# Engineering an antibody Fv against a bacterial PepSY-like protein

The target was a bacterial putative beta-lactamase-inhibitor-like PepSY-like domain-containing protein.

Target sequence: MKYQVTLLAFLILGLISCQNKSNAQAPEAVKKSFQAKYPGENDPDWHQDANGSWEANFKIDGEKYRADYNSDGSWIETENSLKKKNLPEAVLRTIKEKFGNEDFVEAERVDHHSKGIFYDIEFKQKGKNLDIEMREDGTILN

Starting Fv, numbered sequentially along each chain (H: marks heavy-chain residues, L: light-chain residues, and target residues have no prefix): VH: QVQLQESGPGLVKPSETLSLTCTVSGFNIKSKEHHWVRQAPGKGLEWLGVISKKGRPGYNTPFTSRLTISVDTSKNQFSLKLSSVTAADTAVYYCAREGRSRHLHWGQGTLVTVSS VL: EIVLTQSPDFQSVTPKEKVTITCRASQSVSYRLHWYQQKPDQSPKLLIKHTDDLYSGIPSRFSGSGSGTDFTLTINSLEAEDAATYYCQQTGAAPSTFGQGTKLEIK

The predicted pose of the binder on its target:
């Protein structure tokens, strides 16, 4: 009895969630905000997160970008992946000076509506993950 | 690395509230989204919910009436409360941070046993 | 919700063999599928994100492929340390879900 009720509820919710998240379901306000910010991008891969926000996944010159929006169309942030060599020189200097023996894992540039631009850099320190946020000038924020 | 560390009682009585805390170190808790996932002994992984950078939770449907996820930014911690527990809630509970691709990086996990 | 079904549930293999684990989603998750390795008494460890993006520090004998509903984790030339349970996870729709797991044992 519990399983049947649970299965039915999951099936109904799953169908609704899949339809809402499959691609073309982003609110018009969100799509308009994205188009205004990225006028050359016609076919982002839309996804709604479990917290209700919307993300557009797209590429510019082969680089992966993700732009996040509230349902009302207000922009939250845009992130893109960076190779280590493409980090600002001051960030690379801070990495060398303070994290020189750590294994670099990945980095992204984040343009956030209120925090501005920063670099989110992941290392492995003795096999464990370490996440550091930096300004372009190498200043550590966290 | 102790970026994510679960803590809380390992034993909870039926009908009571299971309460866990995840202590985040090495980054500001508001910079990432965080999740709770559980694993019953010998079973698979079950996603419980997420808390956004703004502190807004999202819950897996079967838990919406019993589960609360919250954040305390001053302590760099987020928490799980699961009310009205039964033996079916016995599991290892993991906190996790979300990576760029919405994938998870996991804490060490803590076993919670629901038993009289 | 989206159900992920892994195959096989269990496989006993000799070292240096090629191992293929599949994950089928009940609905399309596009590319939003991740793979984890879990050894006994340990937490899951990320292997591959977004179908085929090998996470840094993971040996190149691991690879992923697929799209939509059908995904594959491949281990070329299995090593003894690869004995573990492997899980797929989809993040294409809320709620996020996991496959039931595939346990690999080494002979």
């Amino acid at each position: 009895m519990k399983y049947q009720v649970t299965l039915l509820a999951f099936l109904i919710l799953g169908l609704i969630s899949c339809q809402n998240k499959s691609n073309a379901q982003a609110p018009e306000a969100v799509k308009k905000s994205f188009q205004a910010k990225y006028p050359g991008e016609n076919d982002p891969d839309w996804h709604q997160d479990a917290n209700g926000s919307w993300e557009a996944n797209f590429k510019i010159d082969g680089e992966k970008y993700r732009a996040d929006y509230n349902s009302d169309g207000s922009w939250i942030e845009t992130e893109n992946s960076l190779k280590k060599k493409n980090l600002p020189e001051a960030v690379l200097r801070t990495i060398k000076e303070k994290f020189g023996n750590e294994d670099f894992v990945e980095a992204e540039r984040v343009d956030h509506h209120s925090k501005g631009i920063f670099y989110d850099i992941e290392f492995k320190q003795k096999g464990k993950n370490l996440d550091i946020e930096m300004r372009e000038d190498g200043t550590i924020l966290n | 690395q102790v970026q994510l560390q679960e803590s809380g009682p390992g034993l909870v009585k039926p009908s009571e509230t299971l309460s866990l805390t995840c202590t985040v170190s090495g980054f500001n808790i508001k910079s990432k989204e965080h999740h709770w996932v559980r694993q019953a002994p010998g079973k698979g992984l079950e996603w419980l919910g997420v808390i956004s950078k703004k502190g807004r939770p999202g819950y897996n449907t079967p838990f919406t009436s019993r589960l609360t996820i919250s954040v305390d930014t001053s302590k760099n911690q987020f928490s799980l409360k699961l009310s009205s527990v039964t033996a079916a809630d016995t599991a290892v509970y993991y906190c996790a941070r979300e990576g760029r691709s919405r994938h998870l990086h996991w804490g060490q996990g803590t076993l919670v046993t629901v038993s009289s | 919700e989206i159900v992920l079904t892994q195959s096989p549930d269990f496989q006993s293999v000799t070292p240096k063999e090629k191992v293929t684990i599949t994950c089928r989603a009940s609905q399309s998750v596009s590319y939003r599928l991740h793979w984890y390795q879990q050894k006994p008494d340990q937490s899951p460890k990320l292997l591959i994100k977004h179908t085929d993006d090998l996470y840094s520090g993971i040996p190149s004998r691991f690879s992923g492929s697929g799209s939509g509903t059908d995904f594959t984790l491949t281990i070329n030339s299995l090593e003894a340390e690869d004995a573990a349970t492997y899980y797929c996870q989809q993040t294409g729709a809320a709620p996020s879900t996991f496959g039931q797991g595939t346990k690999l044992e080494i002979k």

All structures and changes in binding were predicted by computer, and none was measured experimentally.

## The acidic surface around E106 and E122

Trial 1 introduced the framework swap L:K49Y, which was predicted to improve binding. The lysine had formed a salt bridge with E106, whereas the tyrosine lay against that glutamate and hydrogen bonded to it. The pose shifted, bringing CDR-L1 into new contacts with D45 and K59, so the benefit may have extended beyond the swapped residue. This design became the current lead.

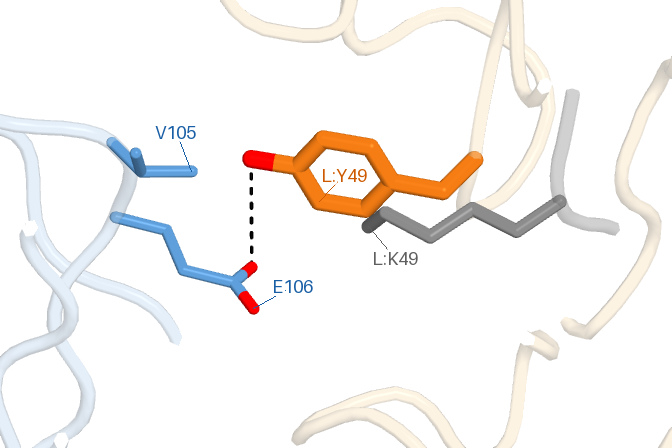
L:K49Y beside V105 and E106, with the old side chain gray, the new one orange and target residues blue. Throughout, dashed lines are the polar contacts of just the one model drawn; a bond that most other predictions lack is treated as absent in the text.

In trial 2, H:G99K with L:A93G was predicted to be strongly beneficial. The CDR-H3 glycine had made no lasting contact, but lysine formed salt bridges with E122 and D131. In CDR-L3, removing the alanine methyl loosened the contact with H47. A positive charge between carboxylates seemed the likelier source of the gain, although neither swap was tested alone. Both were carried forward.

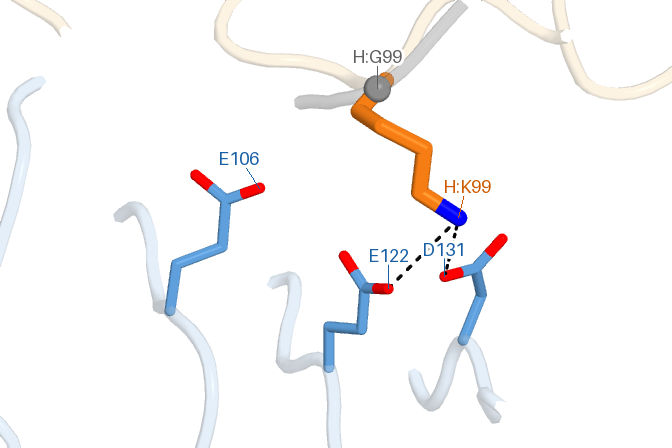
H:G99K with E106, E122 and D131.

Trial 3 combined H:K32H with H:H103R and was predicted to impair binding severely. Histidine at H:32 lost the salt bridge to D120, while arginine at H:103 replaced a hydrogen bond to E106 with salt bridges to E106 and E122. The pose moved, and H:S101 lost its bond to E108. The new ion pairs apparently could not offset these disruptions.

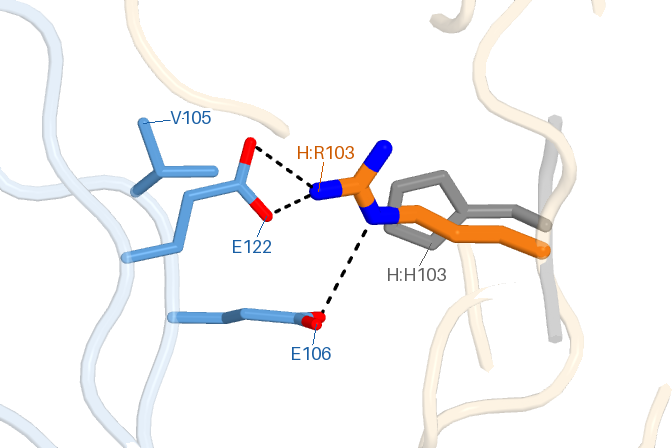
H:H103R with V105, E106 and E122.

## Light-chain contacts at D45 and E106

The swap in trial 4, L:S30R, was predicted to be highly deleterious. Serine had rested against D45; arginine kept that contact and engaged both the side chain and backbone of D43. These local gains did not explain the result, though the Fv shifted and L:S28 lost its backbone hydrogen bond to H47.

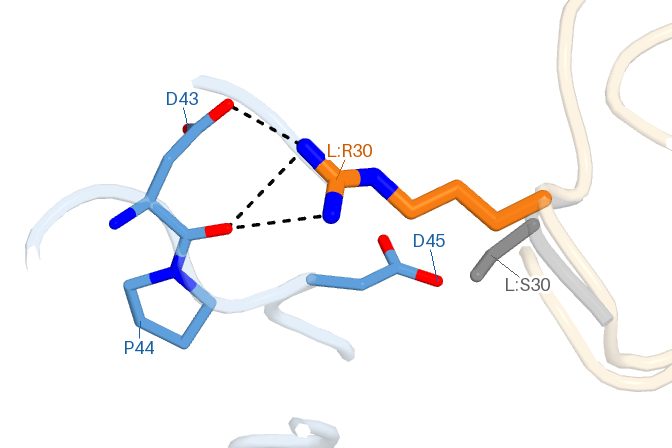
L:S30R near D43, P44 and D45, with the old binder superimposed on the new pose.

Trial 5 tested L:Y49E, which was predicted to impair binding greatly. In the current lead, the tyrosine only grazed V105 and E106. Glutamate put a negative charge beside E106 and E108, and the hydrogen bonds from H:S101 and H:H103 to this pair disappeared. Charge repulsion was the probable cause.

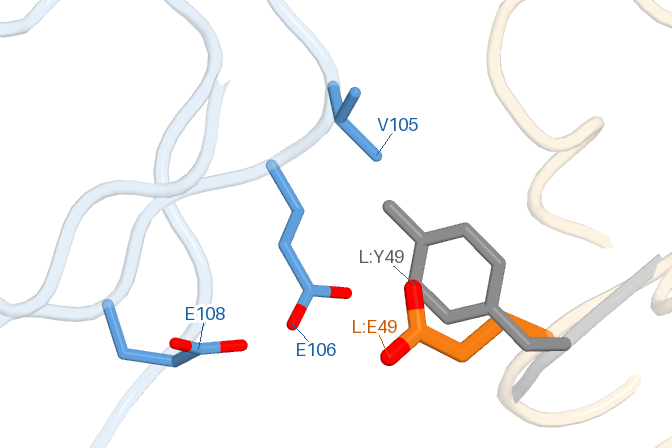
L:Y49E with V105, E106 and E108.

## Heavy-chain contacts at R66 and N129

For H:R102Y, in trial 6, the prediction was strongly deleterious. This CDR-H3 arginine had paired with E55 despite lying near the positive R66. Tyrosine hydrogen bonded to both, but the pose shifted and H:R100 and H:S101 lost contacts with E108. Keeping the salt bridge seemed to matter more than relieving the repulsion.

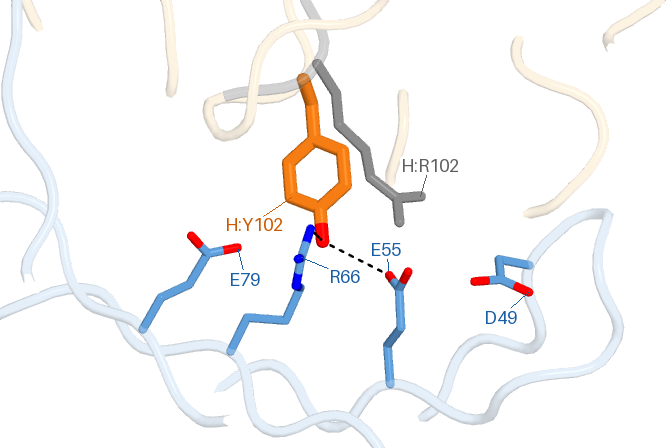
H:R102Y among D49, E55, R66 and E79.

Trial 7 paired H:F27K with H:H105Y and was predicted to impair binding sharply. The CDR-H1 phenylalanine had lain against N129 and D131, whereas lysine offered only a hydrogen bond to the D131 backbone. Tyrosine at H:105 touched N129, as histidine had. Loss of the aromatic packing, along with a salt bridge from H:R97 to D131, plausibly contributed, but the swaps were not separated.

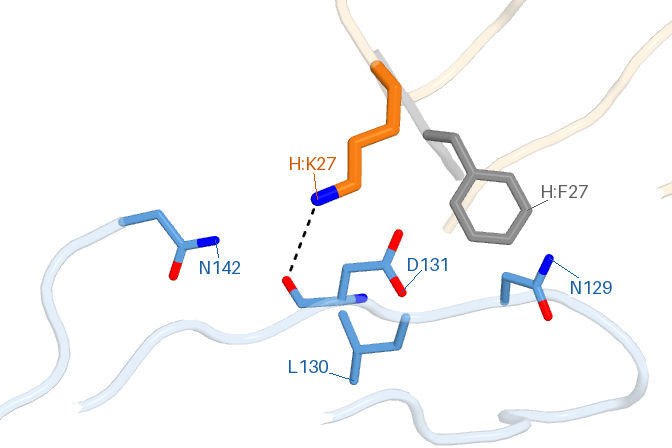
H:F27K with N129, L130, D131 and N142.

## The A50–N51 loop and the acidic strands

In trial 8, H:K32R and H:E33H together were predicted to be beneficial. Arginine preserved the salt bridge to D120. At the next CDR-H1 position, glutamate had scarcely reached N51, while histidine hydrogen bonded to D49 and settled against D49 and A50. H:S52 and H:K54 also gained contacts with the target loop. Replacing an acid near D49 with a hydrogen-bond donor may have let these surfaces close together, though the credit belonged to the pair. Both swaps entered the current lead.

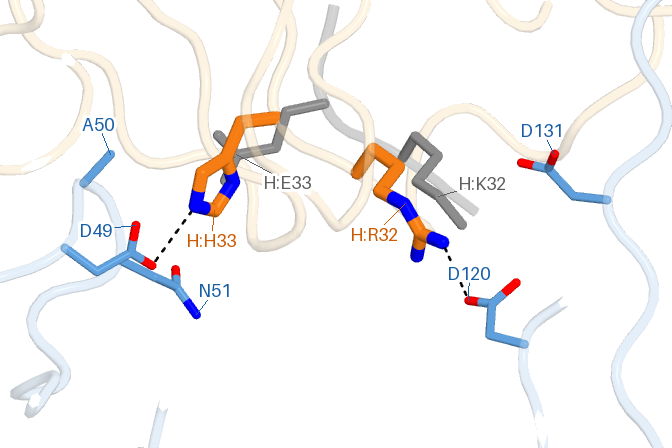
H:E33H and H:K32R with D49, A50, N51, D120 and D131.

Trial 9 brought in H:K54A and L:G92D, a combination predicted to be very deleterious. Alanine gave up the CDR-H2 contact with N51. Aspartate kept the backbone hydrogen bond from L:92 to H47 but added negative charge against a largely acidic target. Either change could have caused the accompanying shift, in which H:H33 lost its packing against D49.

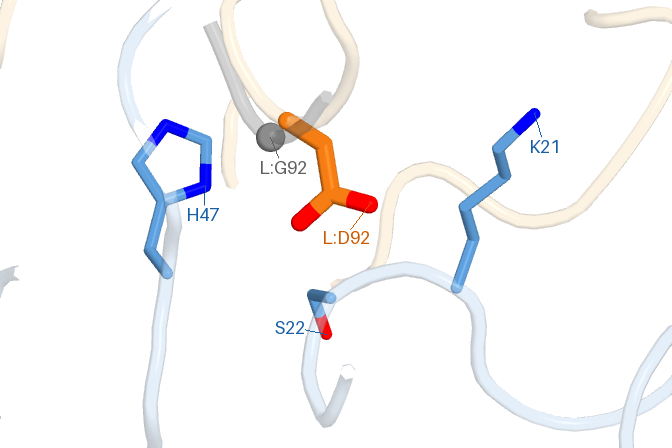
L:G92D with K21, S22 and H47, the old binder overlaid on the new pose.

Trial 10 joined H:R56L to the reversion L:Y49K and was predicted to impair binding. Arginine had only brushed the loop from A50 to G52, and leucine made no persistent contact. The restored lysine formed its salt bridge with E106, but the pose shifted and H:S101 and H:H103 lost their hydrogen bonds to that residue.

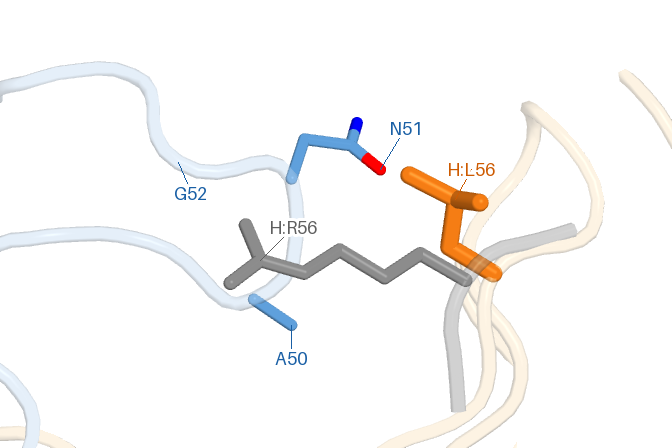
H:R56L beside A50, N51 and G52.

H:R32Y, the only swap in trial 11, was predicted to be deleterious. Tyrosine exchanged the salt bridge with D120 for a hydrogen bond to D131. Lysine and arginine had both paired with D120, while histidine and tyrosine had not, suggesting that this position needed a long, positive side chain.

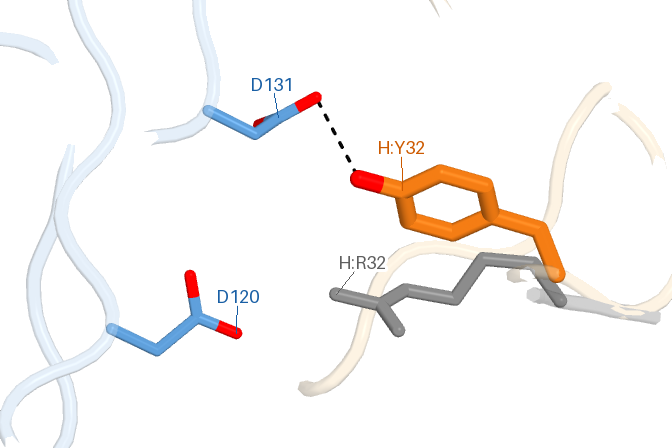
H:R32Y with D120 and D131.

Trial 12 tested H:R56L alone, and it was predicted to be neutral. Leucine now leaned on N51 in place of the arginine's glancing contacts. This tolerance pointed to the light-chain swap as the liability in trial 10. The current lead kept its arginine.

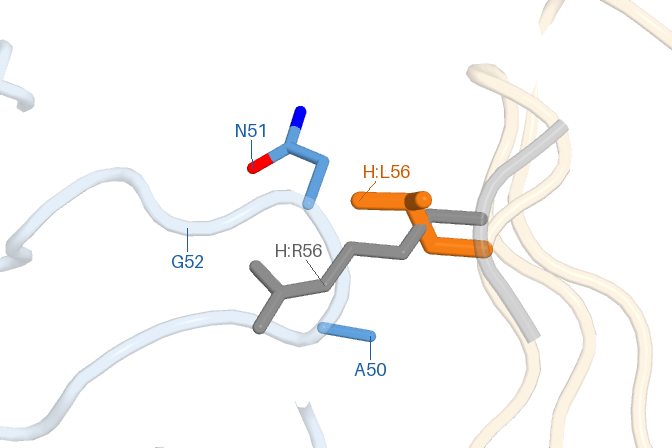
H:R56L at the loop containing A50, N51 and G52.

On its own in trial 13, L:Y49K was predicted to impair binding. Lysine kept the tyrosine's packing against E106, added a salt bridge to it and hydrogen bonded to S81. Yet CDR-H3 lost hydrogen bonds to E106 and E108. Since glutamate had done similar damage, the uncharged ring probably suited this site by leaving those acids available to H:S101 and H:H103.

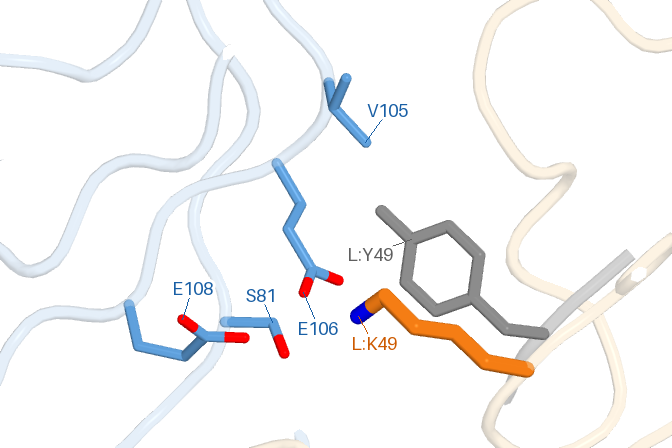
L:Y49K with S81, V105, E106 and E108.

## The D45–H47 strand and CDR-H2

Trial 14 combined H:K54A with L:S30R and was predicted to be strongly deleterious. Alanine again lost N51. Arginine replaced the serine's backbone hydrogen bond to D45 with salt bridges to D43 and D45. Elsewhere, CDR-H3 lost hydrogen bonds to E106 and E108, which may have outweighed the new ion pairs.

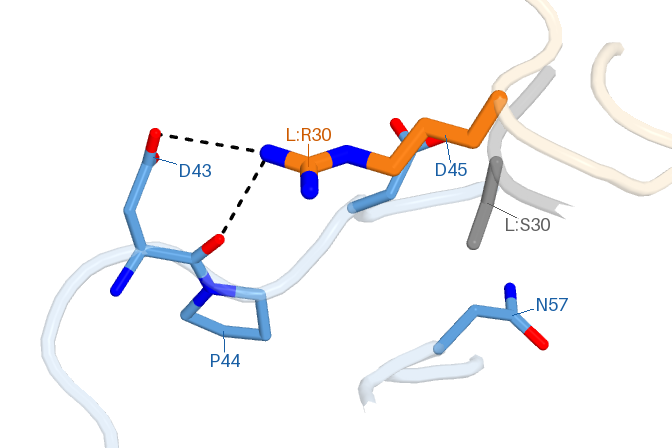
L:S30R with D43, P44, D45 and N57.

In trial 15, L:Y49K plus L:G92D was predicted to impair binding severely. The original residues had contacted E106 and H47, respectively, but the variant could not be placed reliably on the target, so its contacts offered no explanation.

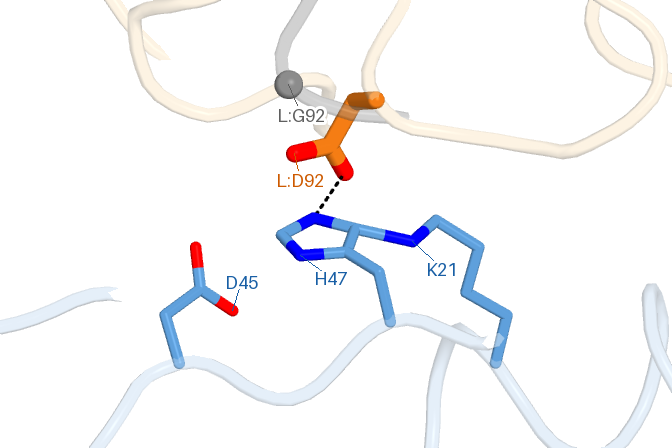
L:G92D with K21, D45 and H47.

H:K53P and L:S30R, made together in trial 16, were predicted to be highly deleterious. Proline removed a faint contact with N51, while arginine paired with D45 and bonded to the N57 backbone. H:H33 let go of D49, and H:K54 of N51. Proline may have distorted CDR-H2, but its effect could not be separated from the arginine's.

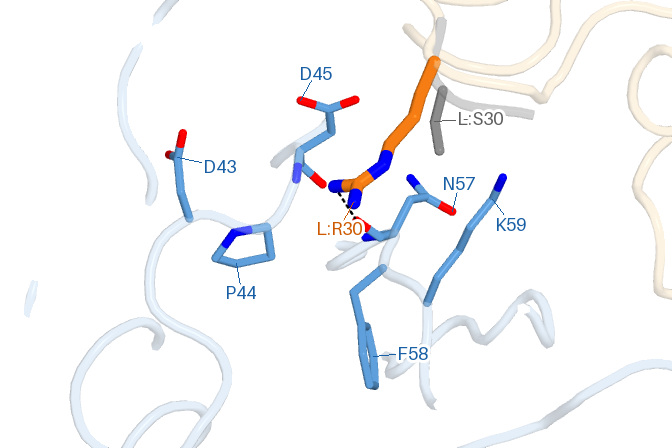
L:S30R with D43, D45, N57 and K59.

Trial 17 coupled H:G58H with L:S30R and was predicted to impair binding. Where glycine had made no stable contact, histidine met A50 and hydrogen bonded to its backbone. Arginine again engaged D43 and D45. The added contacts did not account for the outcome, but every design containing L:S30R had fared worse than its parent.

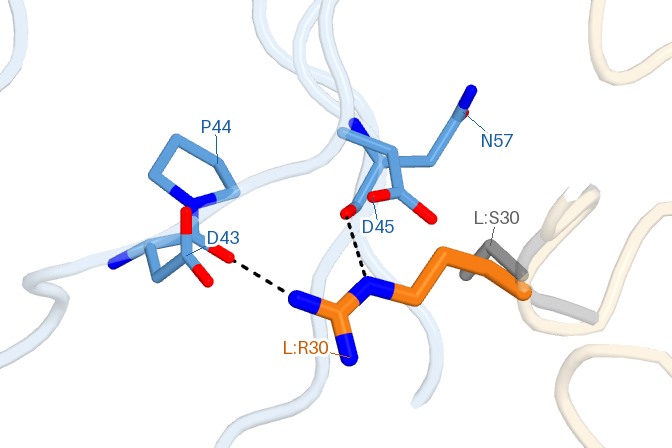
L:S30R beside D43, P44, D45 and N57.

## The interface as a whole

The best design was the current lead established in trial 8. It carried H:K32R, H:E33H, H:G99K, L:K49Y and L:A93G, which together were predicted to improve binding greatly over the start.

Final Fv: VH: QVQLQESGPGLVKPSETLSLTCTVSGFNIKSRHHHWVRQAPGKGLEWLGVISKKGRPGYNTPFTSRLTISVDTSKNQFSLKLSSVTAADTAVYYCAREKRSRHLHWGQGTLVTVSS VL: EIVLTQSPDFQSVTPKEKVTITCRASQSVSYRLHWYQQKPDQSPKLLIYHTDDLYSGIPSRFSGSGSGTDFTLTINSLEAEDAATYYCQQTGGAPSTFGQGTKLEIK

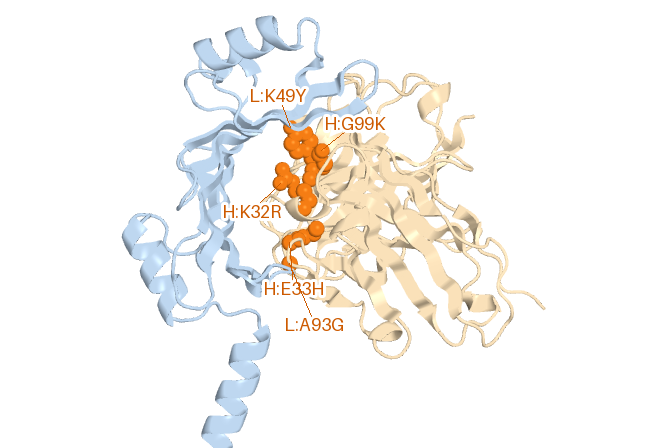
The final complex, with the target pale blue, the binder pale orange and side chains that differ from the start as orange spheres.

The predictions favored positive charge at particular heavy-chain sites: lysine or arginine at H:32 for D120, lysine at H:99 for E122 and D131, and arginine at H:102 for D49 and E55. H:R100, never varied, paired with E77, E79 and D120. Around these charges, the favored design had phenylalanine at H:27 against N129 and D131, histidine at H:33 against D49, and H:S52 and H:K54 on the A50–N51 loop. Tyrosine was preferred at L:49, beside the hydrogen bonds that H:S101 and H:H103 made with the E106 and E108 patch. H:56 accepted either arginine or leucine.

The predictions disfavored either charge at L:49, arginine in place of the small serine at L:30, and tyrosine at H:32 or H:102. Aspartate at L:92 was also suspect, though tested only in pairs. Even on this acidic surface, an extra salt bridge was often predicted to be a poor trade when it displaced existing contacts.